# Recognizing a charged and aromatic face of a PadR domain

A surface that mixes charges with exposed aromatic rings sets a binder two tasks: to cover the rings closely, and to compensate the charged groups that lose water as the surfaces meet. The target here, the N-terminal domain of a PadR transcription regulator, offered such a site, with tyrosines and a glutamate on its helices beside strands rich in lysine and arginine.

Target sequence: MYSKELTKGILLPIILKLLSNGDKMYGYEISQKVRELTKEKIDISEGALYPILHKLEHQGVLETEKVYIGKRVRKYYKVTASGKKVIAEKTAEINDFIETLTLIFNPQNLAT

Starting minibinder, 89 residues: SLMDAVREAAKGKETSEEKVEAGKKVLKKAGFSDLAIETAAQAALDTANEVAKGAPYQELEAEGEYEEEGYNESPFLQARRYFVSALLN

The predicted pose of the binder on its target:
Amino acid sequence: MYSKELTKGILLPIILKLLSNGDKMYGYEISQKVRELTKEKIDISEGALYPILHKLEHQGVLETEKVYIGKRVRKYYKVTASGKKVIAEKTAEINDFIETLTLIFNPQNLAT
Amino acid sequence: SLMDAVREAAKGKETSEEKVEAGKKVLKKAGFSDLAIETAAQAALDTANEVAKGAPYQELEAEGEYEEEGYNESPFLQARRYFVSALLN
């Protein structure tokens, strides 16, 4: 598992990427999917996850839908039409960041 | 105690949303920020729903302070525990 210091700056792009396929997801489901896809190497704490979701909802990047099952309620998050531009920008940024890091950490890429 | 106050406010409510809304009022009066209240309430609702489906409940550790929004995870953790207690009894 990576340190929280190493992963702190990438949690928001990760969350946006998971939601980019257009499916709605709720908070616990997002957290579980990140662990699954990263083979348990990244665990988004609830303390980091829910403030990010709240911020993205407040900014209009995500919208929410409440689903009631009897007396229980679950809040789902989905990317808005305007949020798709933000996702594209953050995805491009993170992909460029990853490539830039390989200039340092993968000498084969430096040696054409 | 504040946990007892939240649990008592949620007592007699029928739905999880009603229980959480009652608890929010108690915590707001106790001085919790809106950010801590809203994010903790949603975290607790998601956890309680998964526990009801058979997922294991695990206490959050005090880590992952979220500096970008000025959030202190300790108030988040306290509020979440109060909401979870009210939702799971």

All structures and binding outcomes came from computational prediction, and none was measured. Each candidate carried the binder changes named in its heading and was compared with the parent, the best design up to that point.

## Glutamate 17 to aspartate, alanine 43 to lysine, glutamate 63 to tyrosine

This candidate was expected to be a much weaker binder, and the parent stayed. No reliable complex emerged. In the parent, Glu17 on helix 2 paired with target Lys66, Ala43 on helix 3 lay against target Tyr50, and loop residue Glu63 touched target Lys4. Shortening the first or enlarging the others could have spoiled the fit.

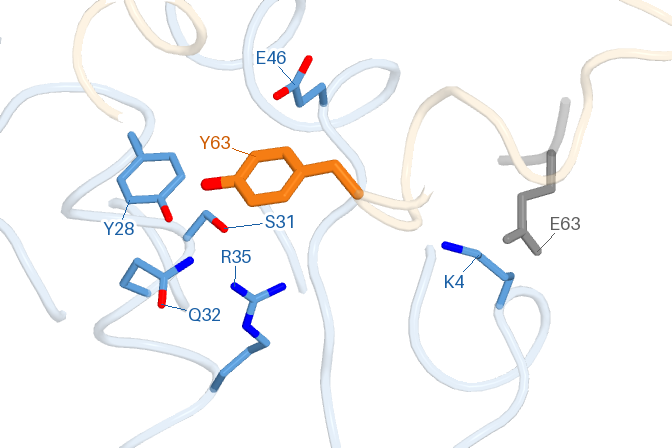
Glutamate 63 to tyrosine, overlaid on the parent's pose near target Lys4 and Glu46, with the old side chain gray, the new orange and target residues blue. Dashes in these pictures mark polar contacts in a single prediction; the text counts only contacts that most of the models share.

## Asparagine 49 to aspartate, leucine 60 to proline

A much stronger binder was predicted, and this candidate became the parent. Asn49 on helix 3 had rested against target Arg72 and Arg74 and hydrogen-bonded to the target's Val73 backbone. Aspartate, similar in size but negative, formed salt bridges with both arginines. That pairing plausibly drove the gain, although Pro60, which gave up leucine's contact with target Glu46, may have helped by stiffening its loop.

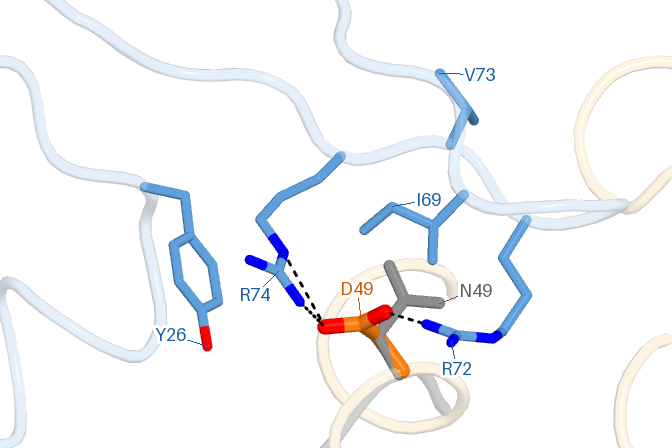
Asparagine 49 to aspartate, with target Arg72, Val73 and Arg74.

## Alanine 36 to asparagine, alanine 41 to lysine, lysine 53 to tyrosine

These helix 3 changes were expected to give a stronger binder and were carried forward. Positions 36 and 41 made no lasting target contact before or after. Lys53 had hydrogen-bonded to target Tyr26 but held a positive charge near target Arg74. Tyrosine only grazed the target, so relief of repulsion seemed a likelier explanation than new packing.

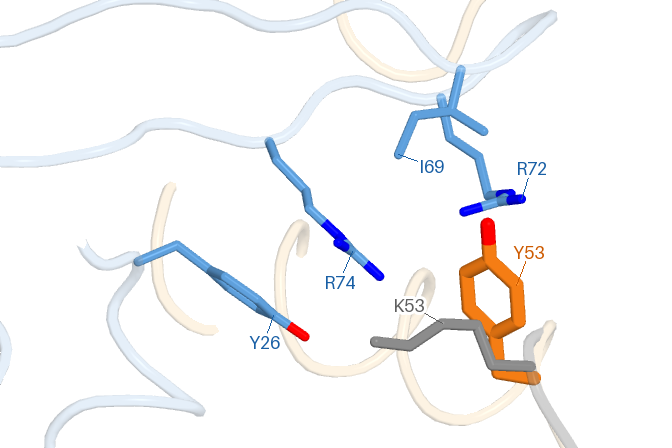
Lysine 53 to tyrosine, with target Tyr26, Arg72 and Arg74.

## Glutamine 42 to threonine, glutamate 68 to aspartate

The candidate was expected to be a weaker binder and was dropped. On helix 3, threonine lay against target Tyr50 and Lys75, as glutamine had, while loop position 68 remained marginal near target Lys55. The contacts did not explain the decline.

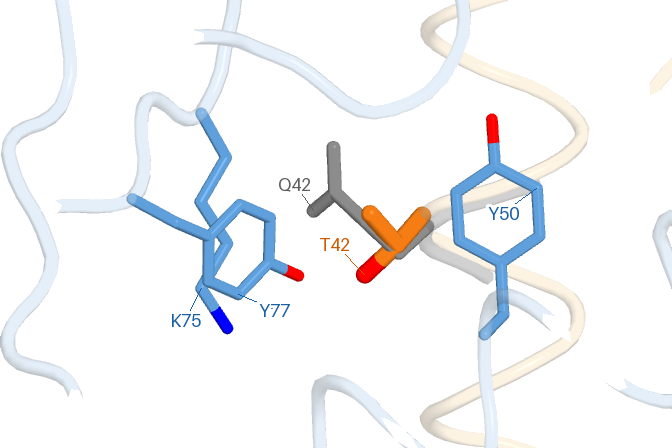
Glutamine 42 to threonine, with target Tyr50, Lys75 and Tyr77.

## Glycine 64 to alanine, glutamate 65 to arginine

Predicted binding weakened, and the parent was retained. Glu65 had tied its loop to the target through a salt bridge with Lys4, hydrogen bonds to Ser45 and packing against Leu11 and Ala48. Arginine merely brushed target Lys8, and binder Glu67 lost its salt bridge to that lysine. A positive charge probably suited this patch poorly, though losing the flexible glycine may also have mattered.

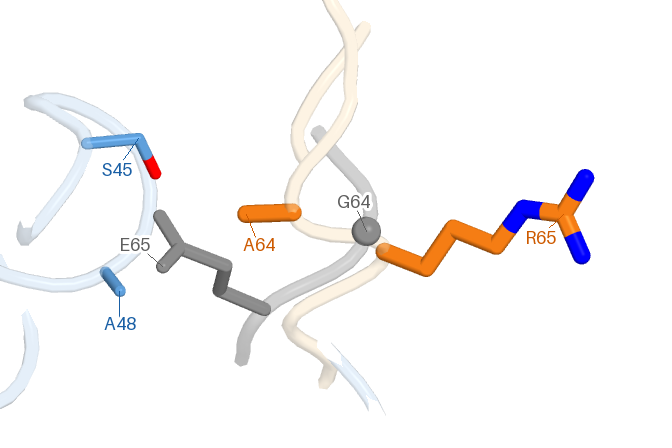
Glutamate 65 to arginine and glycine 64 to alanine, with the parent overlaid on the new pose near target Ser45 and Ala48.

## Alanine 43 to valine, phenylalanine 76 to glutamate

This pair was rejected as a much weaker predicted binder, with no dependable pose. Phe76 on helix 4 had covered target Glu46, Gly47 and Tyr50. Glutamate would replace that ring with a charge next to another acid, while valine could crowd the same tyrosine.

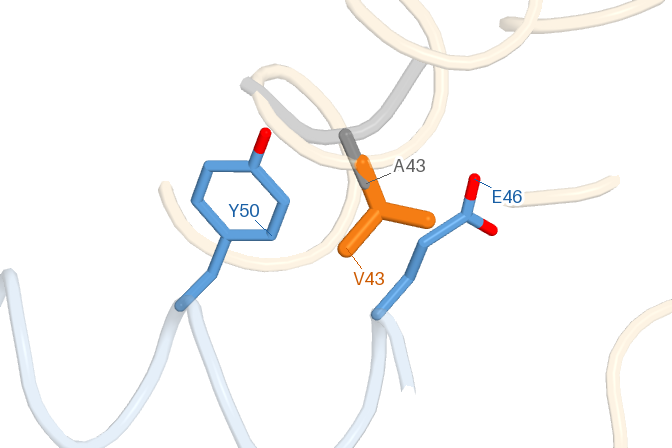
Alanine 43 to valine, with target Glu46 and Tyr50.

## Tyrosine 53 to glutamate, glutamate 65 to alanine, serine 74 to glutamate

Expected binding was about the same, so the parent stayed. Glu53 gained a salt bridge to target Arg72, Ala65 surrendered the bonds to target Lys4 and Ser45, and position 74 on helix 4 stayed out of contact. Gain and loss may have cancelled, or the Glu65 bonds may have mattered less than they appeared to.

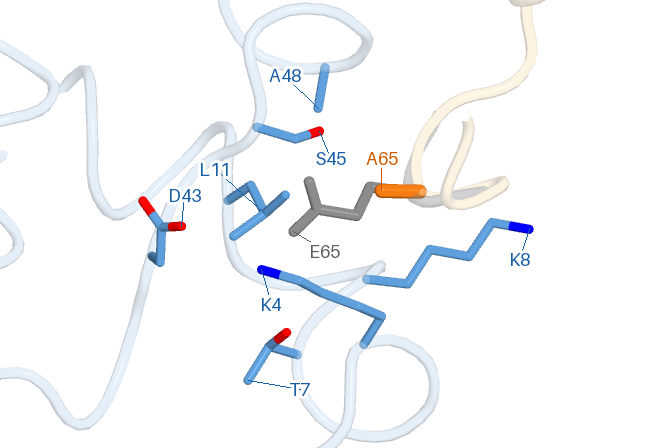
Glutamate 65 to alanine, with target Lys4, Leu11, Ser45 and Ala48.

## Glutamate 21 to lysine, lysine 41 to alanine, tyrosine 53 to glutamate

The candidate was expected to be a comparable binder and was not adopted. Position 21 on helix 2 and position 41 had no steady target partner in either form. Glu53 here only skimmed target Arg74, suggesting that its salt bridge to Arg72 was not dependable.

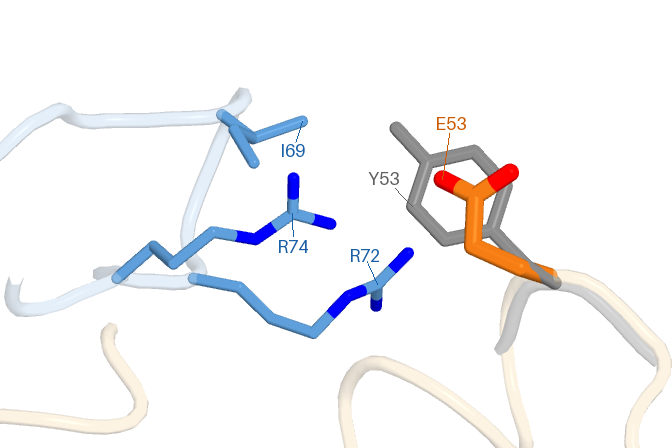
Tyrosine 53 to glutamate, with target Ile69, Arg72 and Arg74.

## Threonine 39 to alanine, aspartate 49 to glutamate, phenylalanine 76 to tyrosine

A weaker binder was expected, leaving the parent in place. Glu49 kept both arginine salt bridges. Ala39 on helix 3 lost threonine's contact with target His54, and Tyr76 gained a hydrogen bond to target Glu46 but left target Tyr50. Poorer packing may have outweighed the added bond.

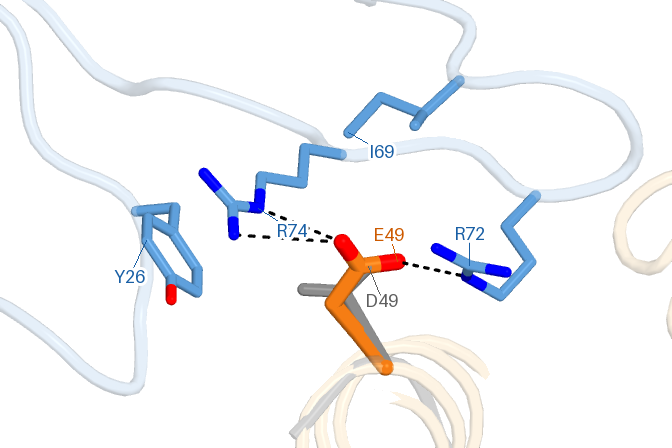
Aspartate 49 to glutamate, with target Arg72 and Arg74.

## Alanine 43 to phenylalanine, leucine 45 to glutamate, aspartate 49 to glutamate

Predicted binding fell sharply, and the candidate was discarded without a credible pose. Glu49 had already proved able to reach the arginines, so suspicion fell on its helix 3 neighbours: a large ring against target Tyr50, and a charge where Leu45 had made nonpolar contact with target Val73.

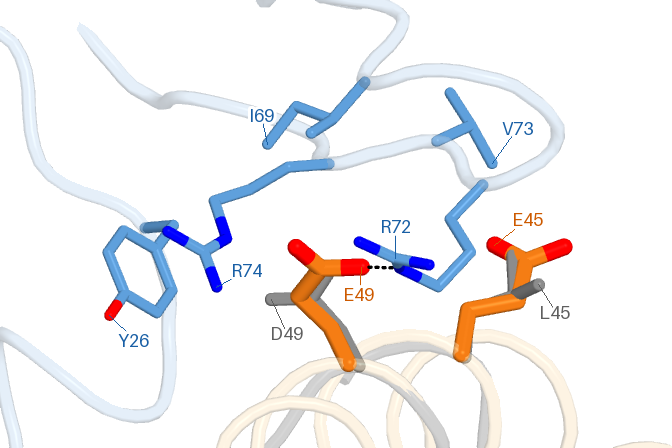
Aspartate 49 to glutamate and leucine 45 to glutamate, with target Arg72, Val73 and Arg74.

## Alanine 43 to serine, glutamate 50 to leucine, glutamate 67 to serine

This candidate was expected to be a weaker binder and was set aside. Ser43 stayed against target Tyr50 and added a hydrogen bond to target Glu46. However, Leu50 on helix 3 could not keep glutamate's hydrogen bond to target Tyr26, and Ser67 lost the loop's salt bridge to target Lys8. Those losses probably dominated.

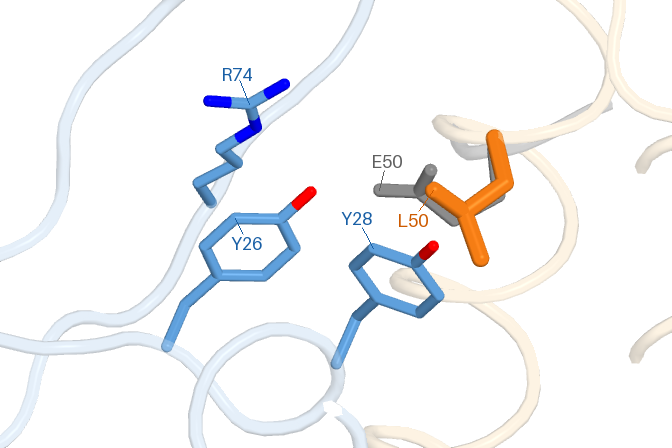
Glutamate 50 to leucine, with target Tyr26, Tyr28 and Arg74.

## Alanine 43 to tyrosine, tyrosine 66 to glycine, tyrosine 71 to phenylalanine

The prediction was for a much weaker binder, and the parent stood. In the binder's loop, Tyr66 had covered target Ala48, Pro51 and Ile52, while Tyr71 touched that proline and hydrogen-bonded to the target's Gly47 backbone. Neither replacement held any contact. Tyr43 lay against target Glu46 and Tyr50, but its bulk may have added to the disruption.

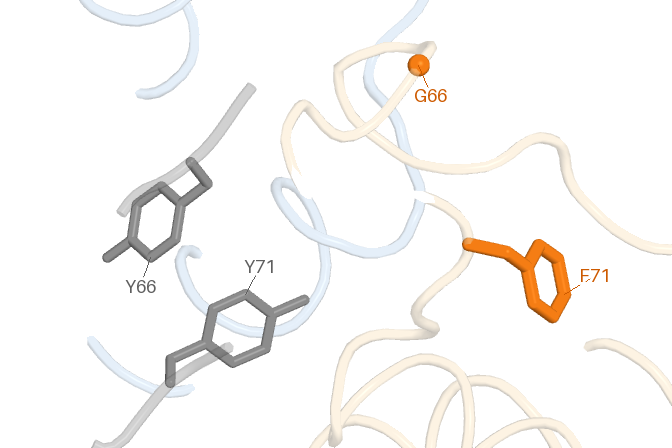
Tyrosine 66 to glycine and tyrosine 71 to phenylalanine, with the parent overlaid on the new pose and no target residue near enough to draw.

## Glutamate 50 to glutamine, alanine 52 to lysine, arginine 80 to tyrosine

Expected to be a far weaker binder, this candidate was dropped. Gln50 preserved the hydrogen bond to target Tyr26. Lys52 on helix 3, however, put a positive charge beside target Arg72, where alanine had packed, and Tyr80 on helix 4 gave up arginine's salt bridge to target Glu46. Both plausibly worsened the charge match.

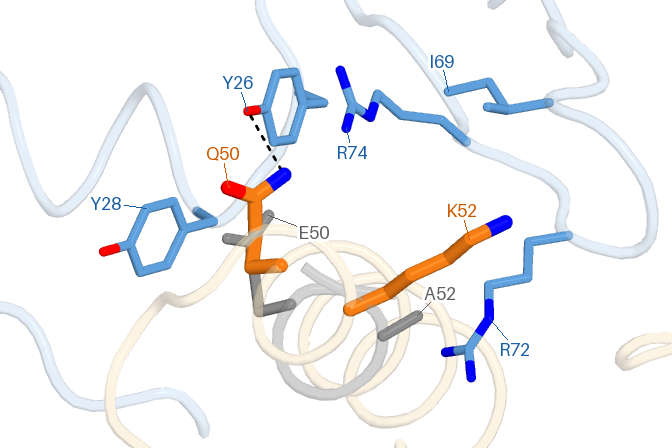
Glutamate 50 to glutamine and alanine 52 to lysine, with target Tyr26, Tyr28, Arg72 and Arg74.

## Alanine 43 to valine, tyrosine 53 to tryptophan

The parent was kept, as this pair was expected to bind more weakly. Trp53 stayed peripheral, like tyrosine. Val43 touched target Glu46 as well as Tyr50, while binder Arg80 lost its packing against that glutamate, hinting at crowding. Because a pose survived, valine alone probably did not explain the earlier collapse alongside Glu76.

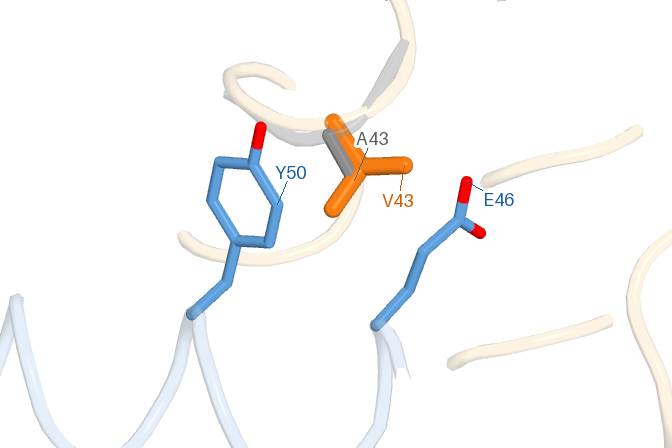
Alanine 43 to valine, with target Glu46 and Tyr50.

## Alanine 43 to isoleucine, glutamate 50 to aspartate, glutamate 67 to alanine

A much weaker binder was expected, with no trustworthy complex, and the changes were rejected. Isoleucine added branched bulk beside target Tyr50, the shorter aspartate may have fallen short of target Tyr26, and alanine could not pair with target Lys8. Their effects could not be separated.

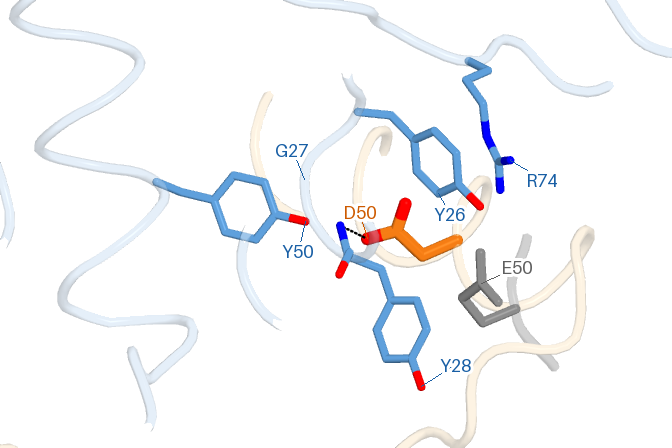
Glutamate 50 to aspartate, with target Tyr26, Tyr28 and Arg74.

## Glutamine 42 to methionine, leucine 45 to proline, glutamate 50 to valine

Modelled binding was far weaker, so the parent remained. Met42 reached new target partners in Leu53, His54 and Tyr77, but Pro45 scarcely met target Val73 and Val50 lost the bond to target Tyr26. Proline, lacking a backbone amide hydrogen, may also have distorted helix 3.

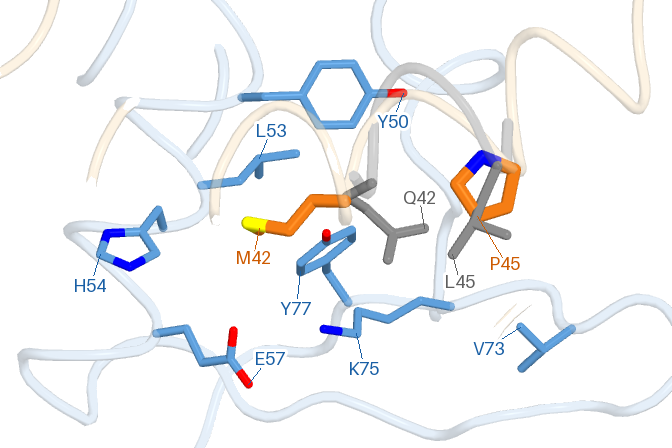
Glutamine 42 to methionine and leucine 45 to proline, with target Tyr50, His54, Val73 and Tyr77.

## Glutamate 17 to tryptophan, tyrosine 53 to methionine

This candidate was expected to be neither a stronger nor a weaker binder, and the parent stayed. Trp17 traded a salt bridge to target Lys66 and a hydrogen bond to target Tyr68 for packing against both and Val73, apparently an even exchange. Met53 remained at the margin.

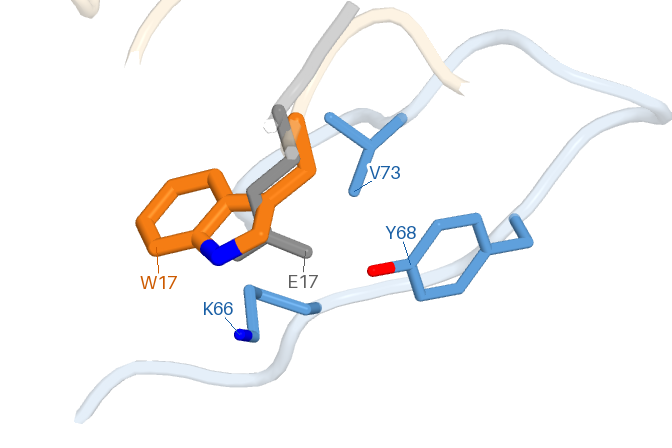
Glutamate 17 to tryptophan, with target Lys66, Tyr68 and Val73.

## Glutamate 67 to aspartate, arginine 80 to tryptophan

The pair was expected to make a much weaker binder and was discarded. Asp67 kept its charge but no longer reached target Lys8, and Trp80 lost target Glu46. Binder Glu63 and Glu65 also lost packing against target Lys4, suggesting that the loop had shifted.

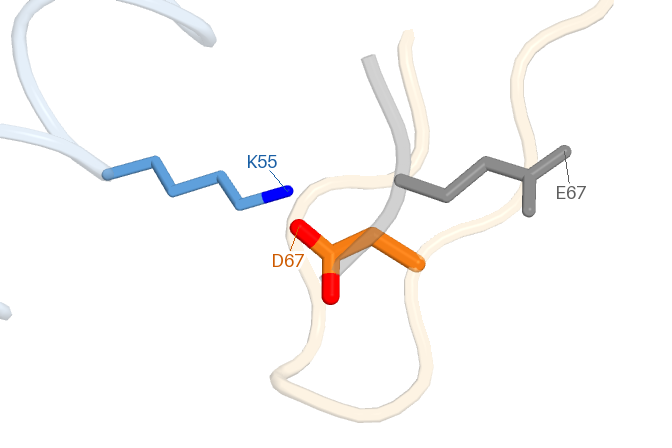
Glutamate 67 to aspartate, with the parent overlaid on the new pose near target Lys55.

## Threonine 15 to glutamine, tyrosine 71 to glycine

Predicted binding dropped steeply, and the parent was retained. Gln15, in the loop before helix 2, only grazed target Lys71, against which threonine had packed. Gly71 lost tyrosine's contacts with target Gly47 and Pro51. This second decline after replacing binder Tyr71 suggested an anchoring role, though neither candidate isolated it.

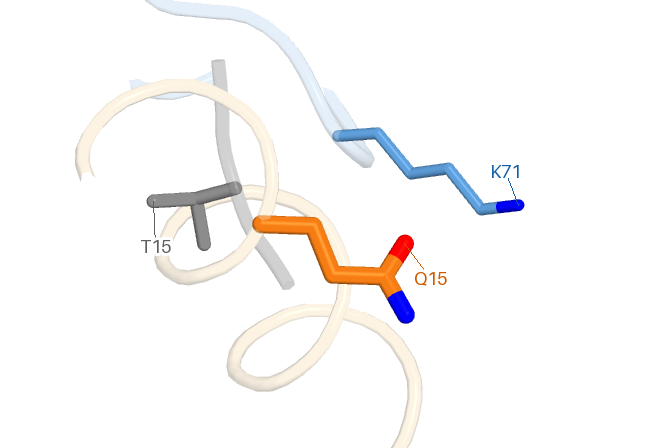
Threonine 15 to glutamine, with target Lys71.

## The design and its site

The best design was the third candidate, which carried Asn36, Lys41, Asp49, Tyr53 and Pro60. It had a confidently modelled interface and was expected to be a much stronger binder than the starting design.

Final sequence: SLMDAVREAAKGKETSEEKVEAGKKVLKKAGFSDLNIETAKQAALDTADEVAYGAPYQEPEAEGEYEEEGYNESPFLQARRYFVSALLN

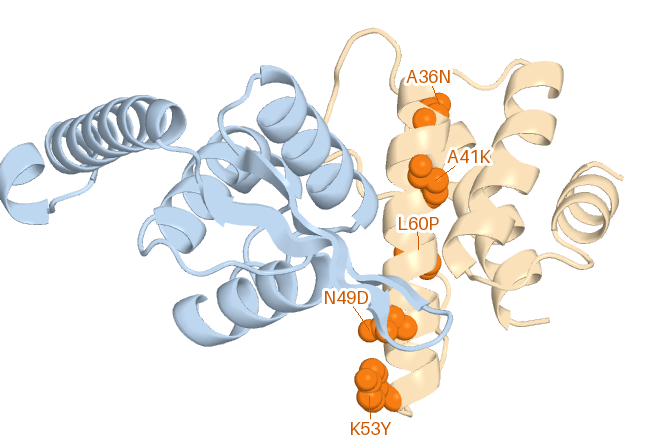
The final complex, with the target pale blue, the binder pale orange and side chains that differ from the start as orange spheres.

The predictions favored matched charges around a closely packed aromatic centre, although changes always came in groups and individual roles remained inferences. On binder helix 3, they favored aspartate at 49 against target Arg72 and Arg74, glutamate at 50 for target Tyr26, leucine at 45 on target Val73, and small Ala43 beside Thr39 and Gln42 on target Tyr50. In the following loop they favored Tyr66 and Tyr71 over target Pro51, with glutamates at 65 and 67 facing target Lys4 and Lys8. On helix 4, Phe76 and Arg80 supplied a ring and a countercharge at target Glu46. Binder positions 17 and 53 appeared more tolerant.

The predictions disfavored positive charge near the target's arginines and lysines, proline within helix 3, and loss of the interface rings or of Arg80. Every candidate that enlarged Ala43 was also expected to be a weaker binder.